Reshaping a minibinder against the acyltransferase YncA

The target is the L-amino acid N-acyltransferase YncA from Pseudokineococcus: MLLRPRRDEDLPAVVEVLRAVHAADDYPSRWPDDPAGWMSLPGLHGAWVAVAPTDGAVVGHVALVAPARLPEGPPAGGPGTAEVVRLLVAPDRRRSGVGSLLLAEAVAAARADGLDVDLQVVAGSGAVDVYARLGWVETRRHAASWVGADGVPPQVVRMAPPGRAAAEAAR

The starting design is a 66-residue minibinder: DYLFYNDPDGGIFEIYVYQDEDGDWVIYVENYDDEEFLAIYFPTEEEALKRAEELWDYLYYALVGQ

The predicted pose of the binder on its target:
Amino acid sequence: MLLRPRRDEDLPAVVEVLRAVHAADDYPSRWPDDPAGWMSLPGLHGAWVAVAPTDGAVVGHVALVAPARLPEGPPAGGPGTAEVVRLLVAPDRRRSGVGSLLLAEAVAAARADGLDVDLQVVAGSGAVDVYARLGWVETRRHAASWVGADGVPPQVVRMAPPGRAAAEAAR
Amino acid sequence: DYLFYNDPDGGIFEIYVYQDEDGDWVIYVENYDDEEFLAIYFPTEEEALKRAEELWDYLYYALVGQ
């Protein structure tokens, strides 16, 4: 596959991937009123699409959200943390390695810019096990700031990616 | 010539960095377990090499190492 920066003209195709994921996984739990707006997110650090080289079809997506900015700038002594969001793979391409390569690019892009990286997943979802098999580790759990379909905030797990520094810290 | 990184223990993935005929720098990642590849394009060698090092670091510890 080809991995490239997302462009605004990709948004309709990205929404169709989101629709297929929603039908397969019930993610997001509520379909957004404006799916293209929900995907476009202003202030992104970066966003990428995976495209099939044969026909240019969008088969995957990932984005990074920049760290919150304070009026006086980031605190001295540490980088901010970018969050991986909107990681999507067309359901018919999931066992092809597309998701893990999208995730690798997002992490590599953030780290190349001097940022730490995390993500959040709903506890009890199969995604926690997927990330754990890729060497991601849980850093904390908390109740979500939103409510699920049942009106209750779900439990959320934050996870950090593997790497030389993470592996050395775990020893 | 190509610059590349590989998995020293088993050939699970390889990373190549080269300049294409249009002058763009390409990172090519091949994952042999999934029979899948990735190509990413950059305008400069510096950007490509920096990204490739971070891709190798993540992929090695995600797919091969601990």
């Amino acid at each position: 596959m080809l991995l490239r920066p997302r462009r605004d003209e990709d948004l309709p195709a990205v929404v169709e991937v989101l629709r297929a994921v929603h039908a397969a996984d019930d993610y997001p739990s509520r379909w957004p009123d404006d799916p293209a707006g929900w995907m476009s997110l202003p202030g992104l650090h970066g966003a990428w699409v995976a495209v099939a080289p044969t026909d240019g079809a969008v088969v995957g997506h990932v984005a990074l959200v920049a760290p919150a900015r304070l009026p006086e700038g980031p605190p001295a002594g540490g980088p901010g943390t970018a969050e991986v969001v909107r990681l999507l793979v067309a359901p018919d391409r999931r066992r092809s390695g597309v998701g893990s390569l999208l995730l690798a690019e997002a992490v590599a892009a953030a780290r190349a810019d001097g940022l730490d990286v995390d993500l959040q997943v709903v506890a009890g979802s199969g995604a926690v096990d997927v990330y754990a098999r890729l060497g991601w580790v849980e850093t904390r759990r908390h109740a979500a700031s939103w409510v699920g379909a049942d009106g209750v905030p779900p439990q959320v797990v934050r996870m950090a990616p593997p790497g030389r520094a993470a592996a050395e810290a775990a020893r | 010539d190509y610059l590349f990184y590989n998995d020293p223990d088993g050939g699970i993935f390889e990373i190549y960095v080269y300049q294409d005929e249009d002058g763009d720098w390409v990172i090519y990642v091949e994952n042999y377990d999934d029979e899948e590849f990735l190509a990413i394009y950059f305008p400069t060698e510096e950007e490509a090499l920096k990204r490739a090092e971070e891709l190798w670091d993540y992929l090695y510890y995600a797919l091969v190492g601990q």

The site has two main parts. The target's first strand, Met1 to Leu3, pairs with the binder's fourth strand. Beside it, a target helix running from about Val98 to Ala112 offers an alanine-rich face to the binder's helix, which also reaches the target's Leu134, Trp136 and the loop around Pro162. All structures and outcomes here are computed from modelled interfaces, not measured. Each variant is built on the best design so far, called the working design, and compared with it.

Per the model, Glu36Asn/Ile40Gly/Glu54Ala/Leu55Thr probably impairs recognition of the target severely. No reliable complex emerges, so only the old contacts can guide us. The binder's Glu36 hydrogen bonds to the target's Met1 backbone, while Ile40, Glu54 and Leu55 cover the target helix between Ala104 and Ala112. All four replacements are smaller and may leave that surface exposed.

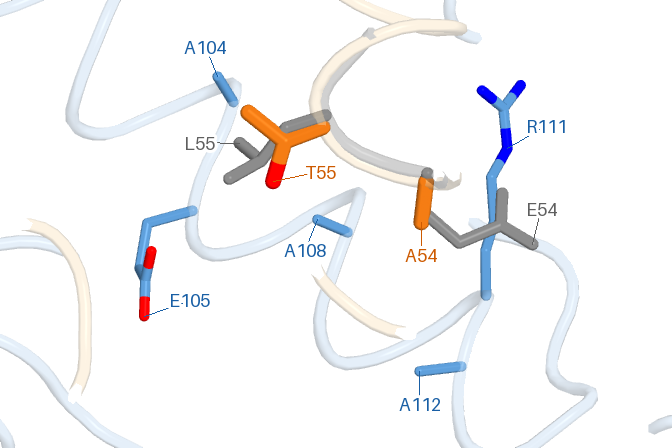
Glu54Ala and Leu55Thr near the target's Ala104, Ala108 and Arg111, with old side chains gray, new ones orange and target residues blue. The close-ups each come from a single predicted structure, whose polar contacts are dashed; the text counts only contacts that most of the models share.

The thing to know about Phe37Thr/Ala39Lys/Leu63Gly is that it leaves the predicted interaction about where it was. Binder positions 37 and 39 keep their backbone hydrogen bonds to the target's first strand, a pairing that many side chains can support. The lost contact between Phe37's ring and the target's Met1 seems dispensable, and Leu63 only grazed the target's Leu134. The starting design stays.

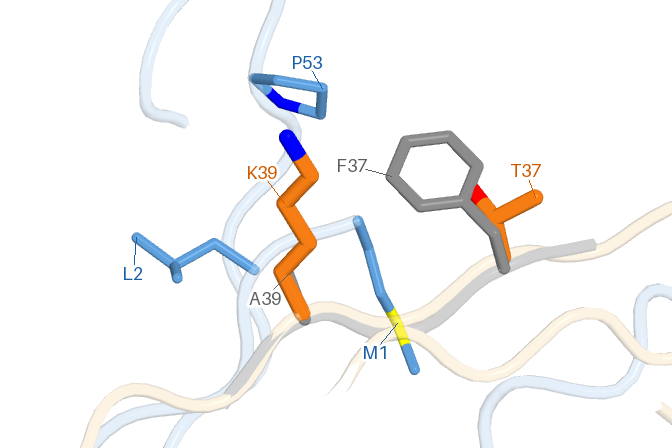
Ala39Lys and Phe37Thr beside the target's Met1, Leu2 and Pro53.

If Ile40Val/Glu54Arg/Tyr58Gly/Gln66Lys is tested, it should come out far behind the working design. The model cannot place it with confidence. The main suspect among the four is the loss of Tyr58, whose ring lies among the target's Ala104, Val107, Pro161 and Pro162 and which hydrogen bonds to Trp136. Glycine can do none of that.

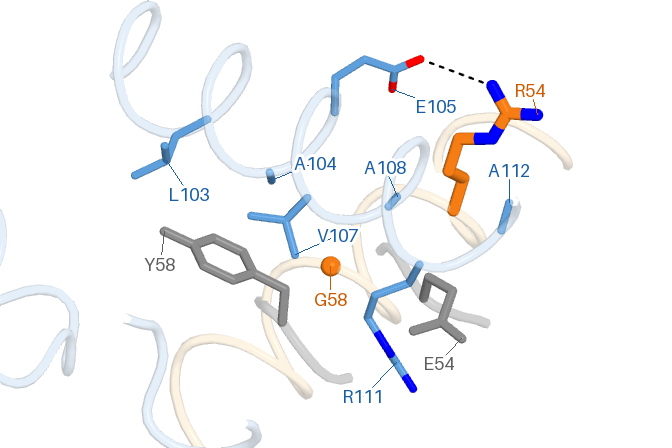
Tyr58Gly and Glu54Arg with the target's Ala104, Val107, Ala108 and Arg111.

Per the model, Leu55Asp/Asp57Gly/Tyr61Glu probably damages recognition badly. There is no trustworthy pose. The variant puts a charge where Leu55 met the target's Ala104 and Ala108, removes Asp57's salt bridge to the target's Arg111, and takes an aromatic ring off the Pro162 loop. Burying a carboxylate against methyl groups would be costly, though any of the three could contribute.

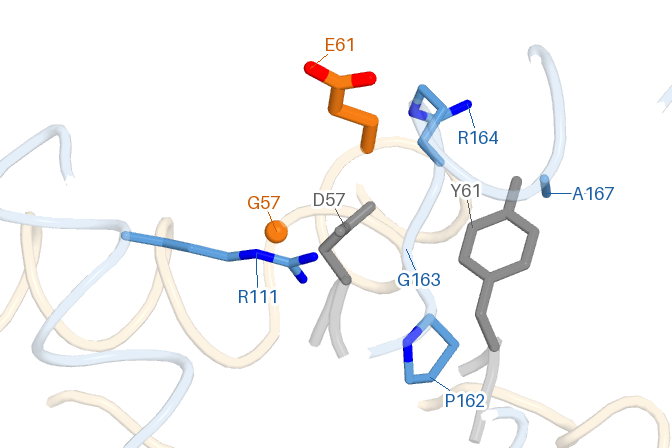
Tyr61Glu and Asp57Gly, laid onto the earlier pose, near the target's Arg111, Pro162 and Arg164.

The thing to know about Val29Ala/Leu38Ala/Leu55Tyr is that it sharply weakens the predicted interaction. The binder's Leu38 lay against the target's Leu3 and Leu101, and Val29 just brushed Leu101. Both shrink, while position 55 gains a ring that may be too big for its place on the target helix. With no dependable structure, these effects cannot be separated.

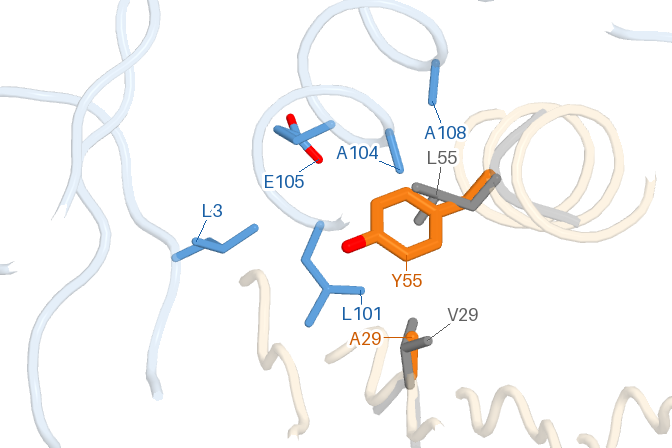
Leu55Tyr and Val29Ala near the target's Leu101, Ala104 and Ala108.

If Tyr41Glu/Arg51Ala/Leu55Tyr is tested, it should land far behind the working design. Again the pose is uncertain. The binder gives up Tyr41's contact with the target's Leu2, along with Arg51, which stretched over Ala108 and Ala109 and formed a salt bridge with Glu105. Tyrosine at 55 is shared with the previous variant, which is suggestive but proves nothing.

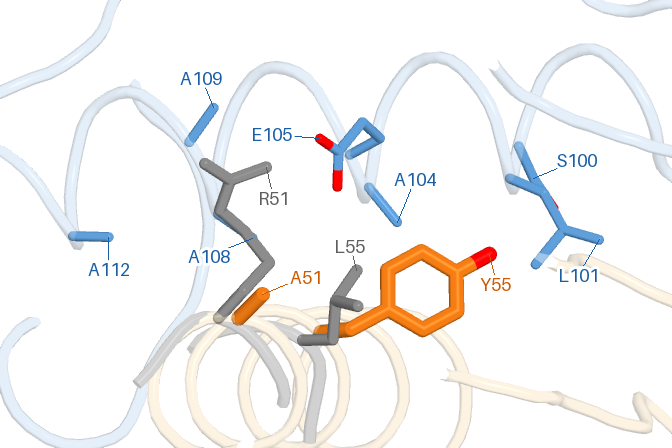
Arg51Ala and Leu55Tyr, laid onto the earlier pose, along the target's Ala104, Glu105, Ala108 and Ala109.

Per the model, Asp34Glu/Phe37Tyr/Ala39Glu probably enhances recognition of the target. The longer Glu34 touches the target's Ser96 as well as Gly97, and positions 37 and 39 preserve the strand pairing. The binder's unchanged Glu36 gains a salt bridge to the target's Arg93 and a backbone hydrogen bond with Ser96. A closer fit to this loop may explain the gain, and all three mutations enter the working design.

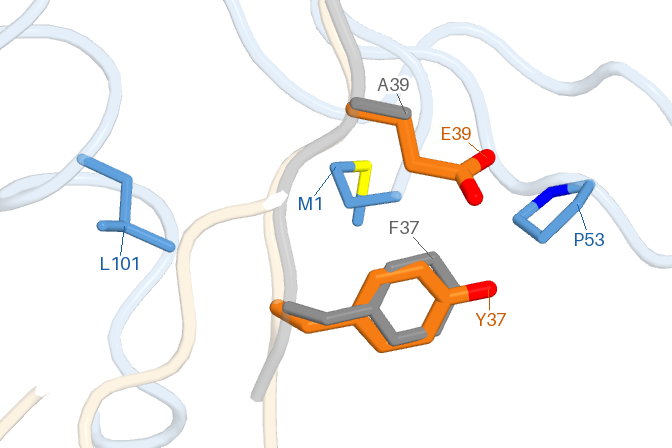
Ala39Glu and Phe37Tyr with the target's Met1, Pro53 and Leu101.

The thing to know about Gly11Ser/Glu47Ala/Glu54Leu is that it leaves the predicted interaction much the same. Binder positions 11 and 47 make no lasting contact with the target. Leu54 covers the target's Ala108, Arg111 and Ala112 just as glutamate did, suggesting that the carbon portion of the side chain does the work. None is kept.

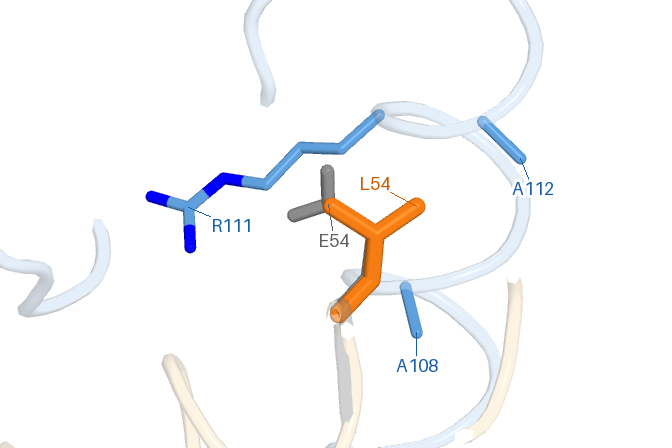
Glu54Leu against the target's Ala108, Arg111 and Ala112.

If Ile12Thr/Asn31Leu/Glu47Ala/Tyr61Trp is tested, it should come out ahead of the working design. Asn31 had no stable contact, but Leu31 reaches the target's Leu101, and the binder's Val29 and Glu36 now close in on it too. Trp61 keeps the target's Pro162 and Gly163 while losing Arg164 and Ala167, and two hydrogen bonds elsewhere disappear. Positions 12 and 47 stay off the interface. The hydrophobic cluster around Leu101 is a plausible source of the gain, and all four mutations carry forward.

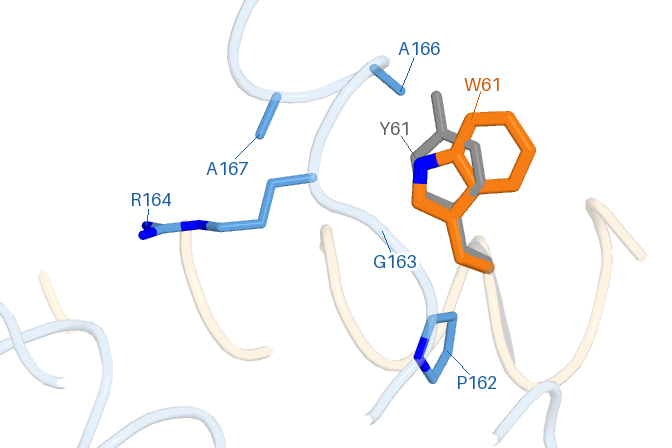
Tyr61Trp beside the target's Pro162, Gly163, Arg164 and Ala167.

Per the model, Glu54Leu alone probably leaves recognition intact. In the current working design, Glu54 also forms a salt bridge with the target's Arg164. Leucine gives that up but retains Ala108, Arg111 and Ala112, while contacts shift around the target's Ser96 loop. The bridge appears optional, and glutamate stays.

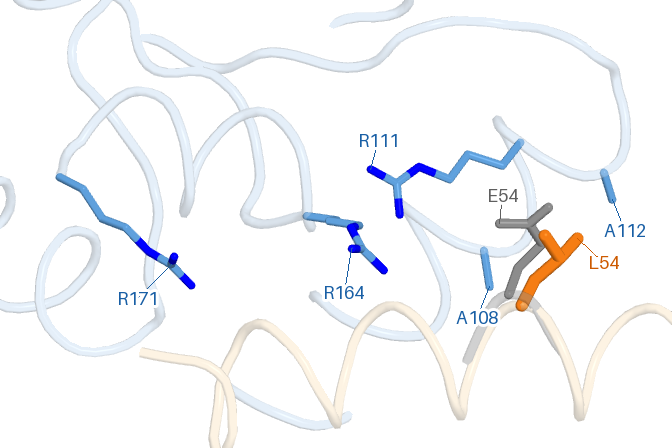
Glu54Leu with the target's Ala108, Arg111, Ala112 and Arg164.

The thing to know about Leu31Ala/Tyr37Ser/Leu38Tyr/Glu39Phe is that it hardly changes the predicted interaction. The strand pairing survives, and Ala31 still touches the target's Leu101, although Val29 no longer does. Tyr38 keeps leucine's contacts and adds a hydrogen bond to the target's Glu105, while Phe39 reaches Leu2. Gains and losses may cancel, and the working design is unchanged.

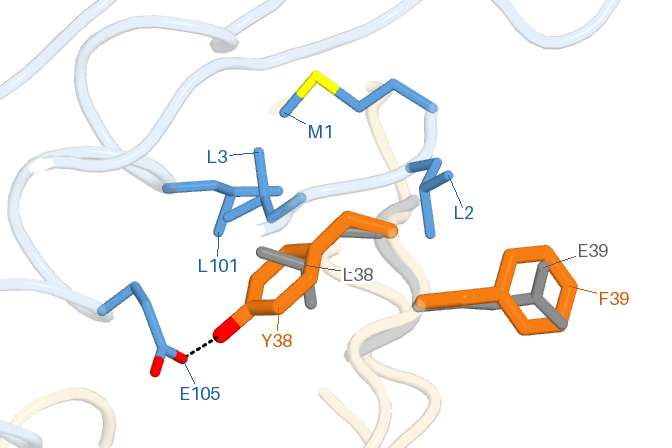
Leu38Tyr and Glu39Phe near the target's Met1, Leu2, Leu3, Leu101 and Glu105.

If Arg51Pro/Leu55Arg/Ala62Leu is tested, it should fall far behind the working design. No convincing complex is found. Proline removes the salt bridge to the target's Glu105 and may distort the binder's helix, arginine brings bulk and charge to the alanine face, and leucine replaces a small residue resting on the target's Leu134.

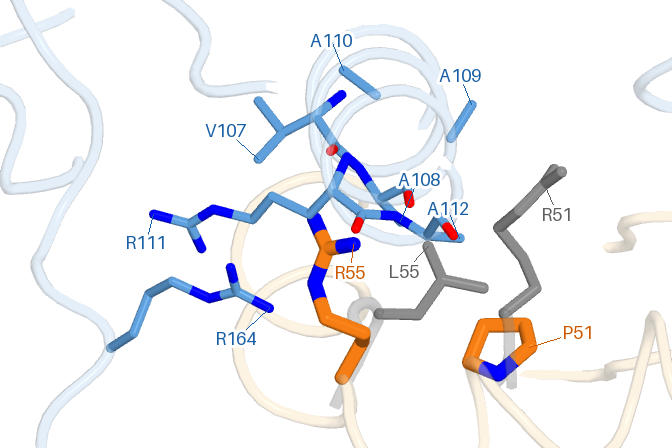
Leu55Arg and Arg51Pro, laid onto the earlier pose, near the target's Ala108, Ala109 and Arg111.

Per the model, Ala62Leu by itself probably impairs recognition. The larger side chain contacts the target's Pro162 instead of Leu134, and the binder's Tyr58 trades its packing against Trp136 for Leu103. Leucine apparently crowds this corner and disturbs its neighbor, so Ala62 remains.

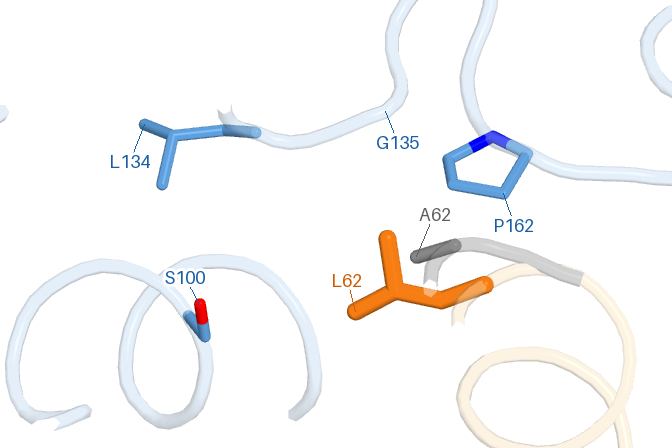
Ala62Leu among the target's Leu134, Gly135 and Pro162.

The thing to know about Leu31Trp is that it greatly weakens the predicted interaction. Tryptophan keeps the target's Leu101 and adds Ser100, but the binder's Glu34 loses Ser96, and Glu36 loses Gly97 and its salt bridge to Arg93. The large ring seems to pry the neighboring residues off the target's loop, and it is dropped.

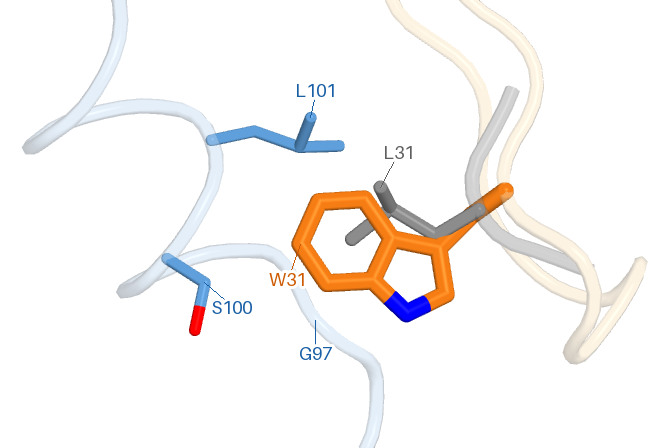
Leu31Trp beside the target's Gly97, Ser100 and Leu101.

If Leu31Arg/Glu34Asp/Ala62Ser/Leu63Glu is tested, it should come out far behind the working design. Arg31 swaps contact with the target's Leu101 for a hydrogen bond to Ser100, Asp34 loses its hold on the loop, and the salt bridge from Glu36 to Arg93 goes. Ser62 hydrogen bonds to the target's Leu134 backbone, while Glu63 makes no lasting contact. The new polar bonds apparently cannot repay those losses.

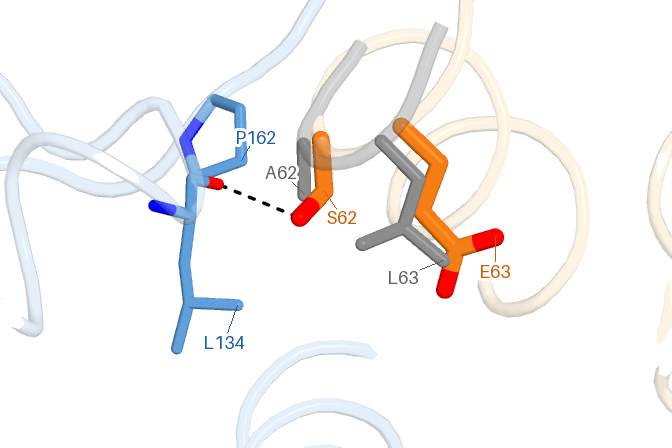
Ala62Ser and Leu63Glu near the target's Leu134 and Pro162.

Per the model, Asp57Asn probably preserves recognition. The neutral amide loses the salt bridge to the target's Arg111 and instead hydrogen bonds to the backbone of Ala165. Either polar contact seems to serve, and aspartate is retained.

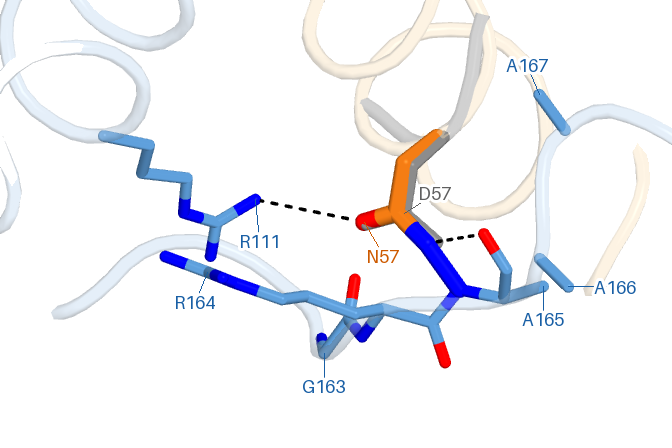
Asp57Asn with the target's Arg111, Arg164 and Ala165.

The thing to know about Glu36Ser/Ile40Ser/Leu55Met/Asp57Ala is that it steeply weakens the predicted interaction. Ser36 keeps only a hydrogen bond to the target's Ser96 backbone, where glutamate bridged to Arg93 and lay along Ser96 to Val98 and Leu101. Ser40 exchanges isoleucine's contacts with the target's Leu3 and Glu105 for a hydrogen bond to Glu105. Met55 still covers the alanines, and Ala57 loses a bridge that already looked expendable, so the serines are the likelier cause.

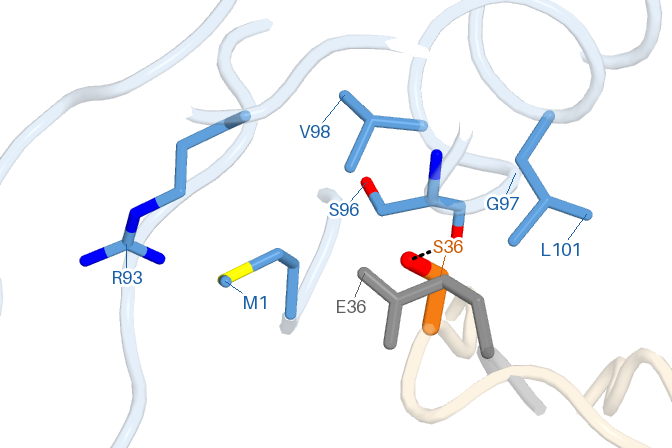
Glu36Ser near the target's Arg93, Ser96, Gly97 and Leu101.

If Val29Ile/Leu38Gly/Glu39Lys/Arg51Gln is tested, it should end up far behind the working design. The model settles on no clear pose. Glycine removes the side chain facing the target's Leu3 and Leu101 and may loosen the binder's strand, while glutamine cannot form the salt bridge to Glu105. Lysine at 39 was tolerated earlier, making it a weaker suspect.

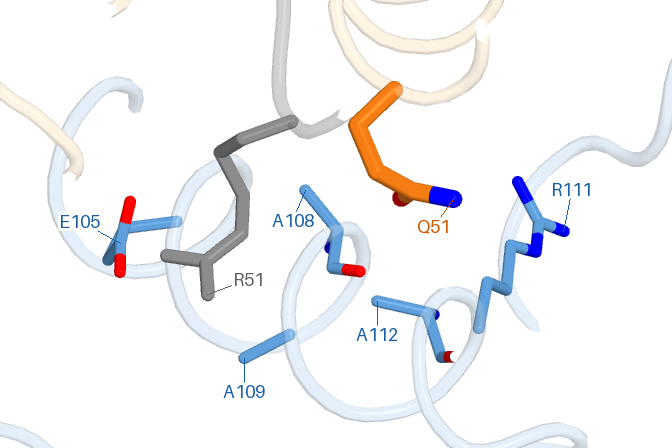
Arg51Gln along the target's Glu105, Ala108 and Ala109.

Per the model, Leu38Ala probably enhances recognition of the target. Alanine touches the same target residues as leucine, Met1, Leu3 and Leu101, so the contacts do not explain the gain. Simple crowding is doubtful, since tyrosine was tolerated here in combination. The result also suggests that Val29Ala/Leu38Ala/Leu55Tyr suffered from its other mutations, though the background differed. Ala38 is kept.

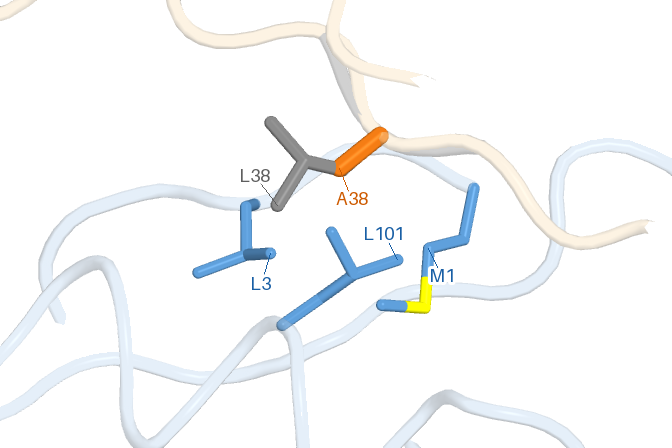
Leu38Ala against the target's Met1, Leu3 and Leu101.

The best design overall is this last variant, which carries Ile12Thr/Asn31Leu/Asp34Glu/Phe37Tyr/Leu38Ala/Ala39Glu/Glu47Ala/Tyr61Trp: DYLFYNDPDGGTFEIYVYQDEDGDWVIYVELYDEEEYAEIYFPTEEAALKRAEELWDYLYWALVGQ

It is predicted to bind far better than the starting design, with a confidently modelled interface.

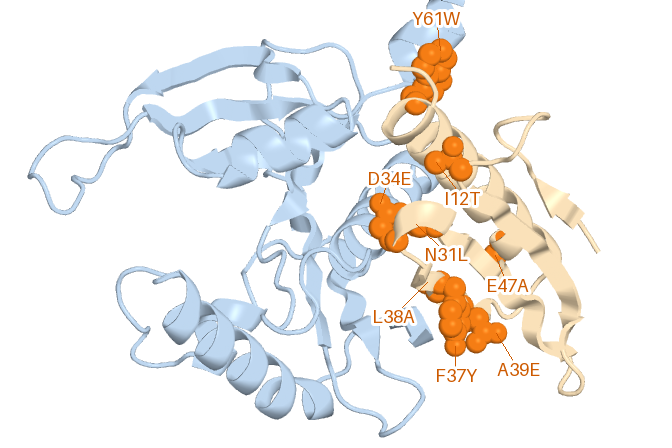
The final complex, with the target pale blue, the binder pale orange and side chains that differ from the start as orange spheres.

For this target, the predictions favor a binder strand that pairs with Met1 and Leu3 through the backbones of positions 37 and 39, where side chains can vary widely. Around the target's Leu101 they favor modest hydrophobic residues: Val29, Leu31 and Ala38. Glutamates at binder positions 34 and 36 suit the target's Ser96 loop and Arg93, and Ile40 covers Leu3 and Glu105.

On the binder's helix, the predictions favor Arg51 opposite the target's Glu105, Leu55 on the alanine face, Tyr58 beside Trp136, an aromatic residue at 61 against Pro162, and a small alanine at 62. The case for Ile40, Arg51, Leu55, Tyr58 and the ring at 61 rests on contacts and combined mutations only. Position 54 accepts glutamate or leucine, and 57 accepts aspartate or asparagine. The clearest things to avoid are tryptophan at 31 and leucine at 62. Less certainly, avoid charge or a large ring at 55, glycine at 38 or 58, and short polar side chains at 36 and 40.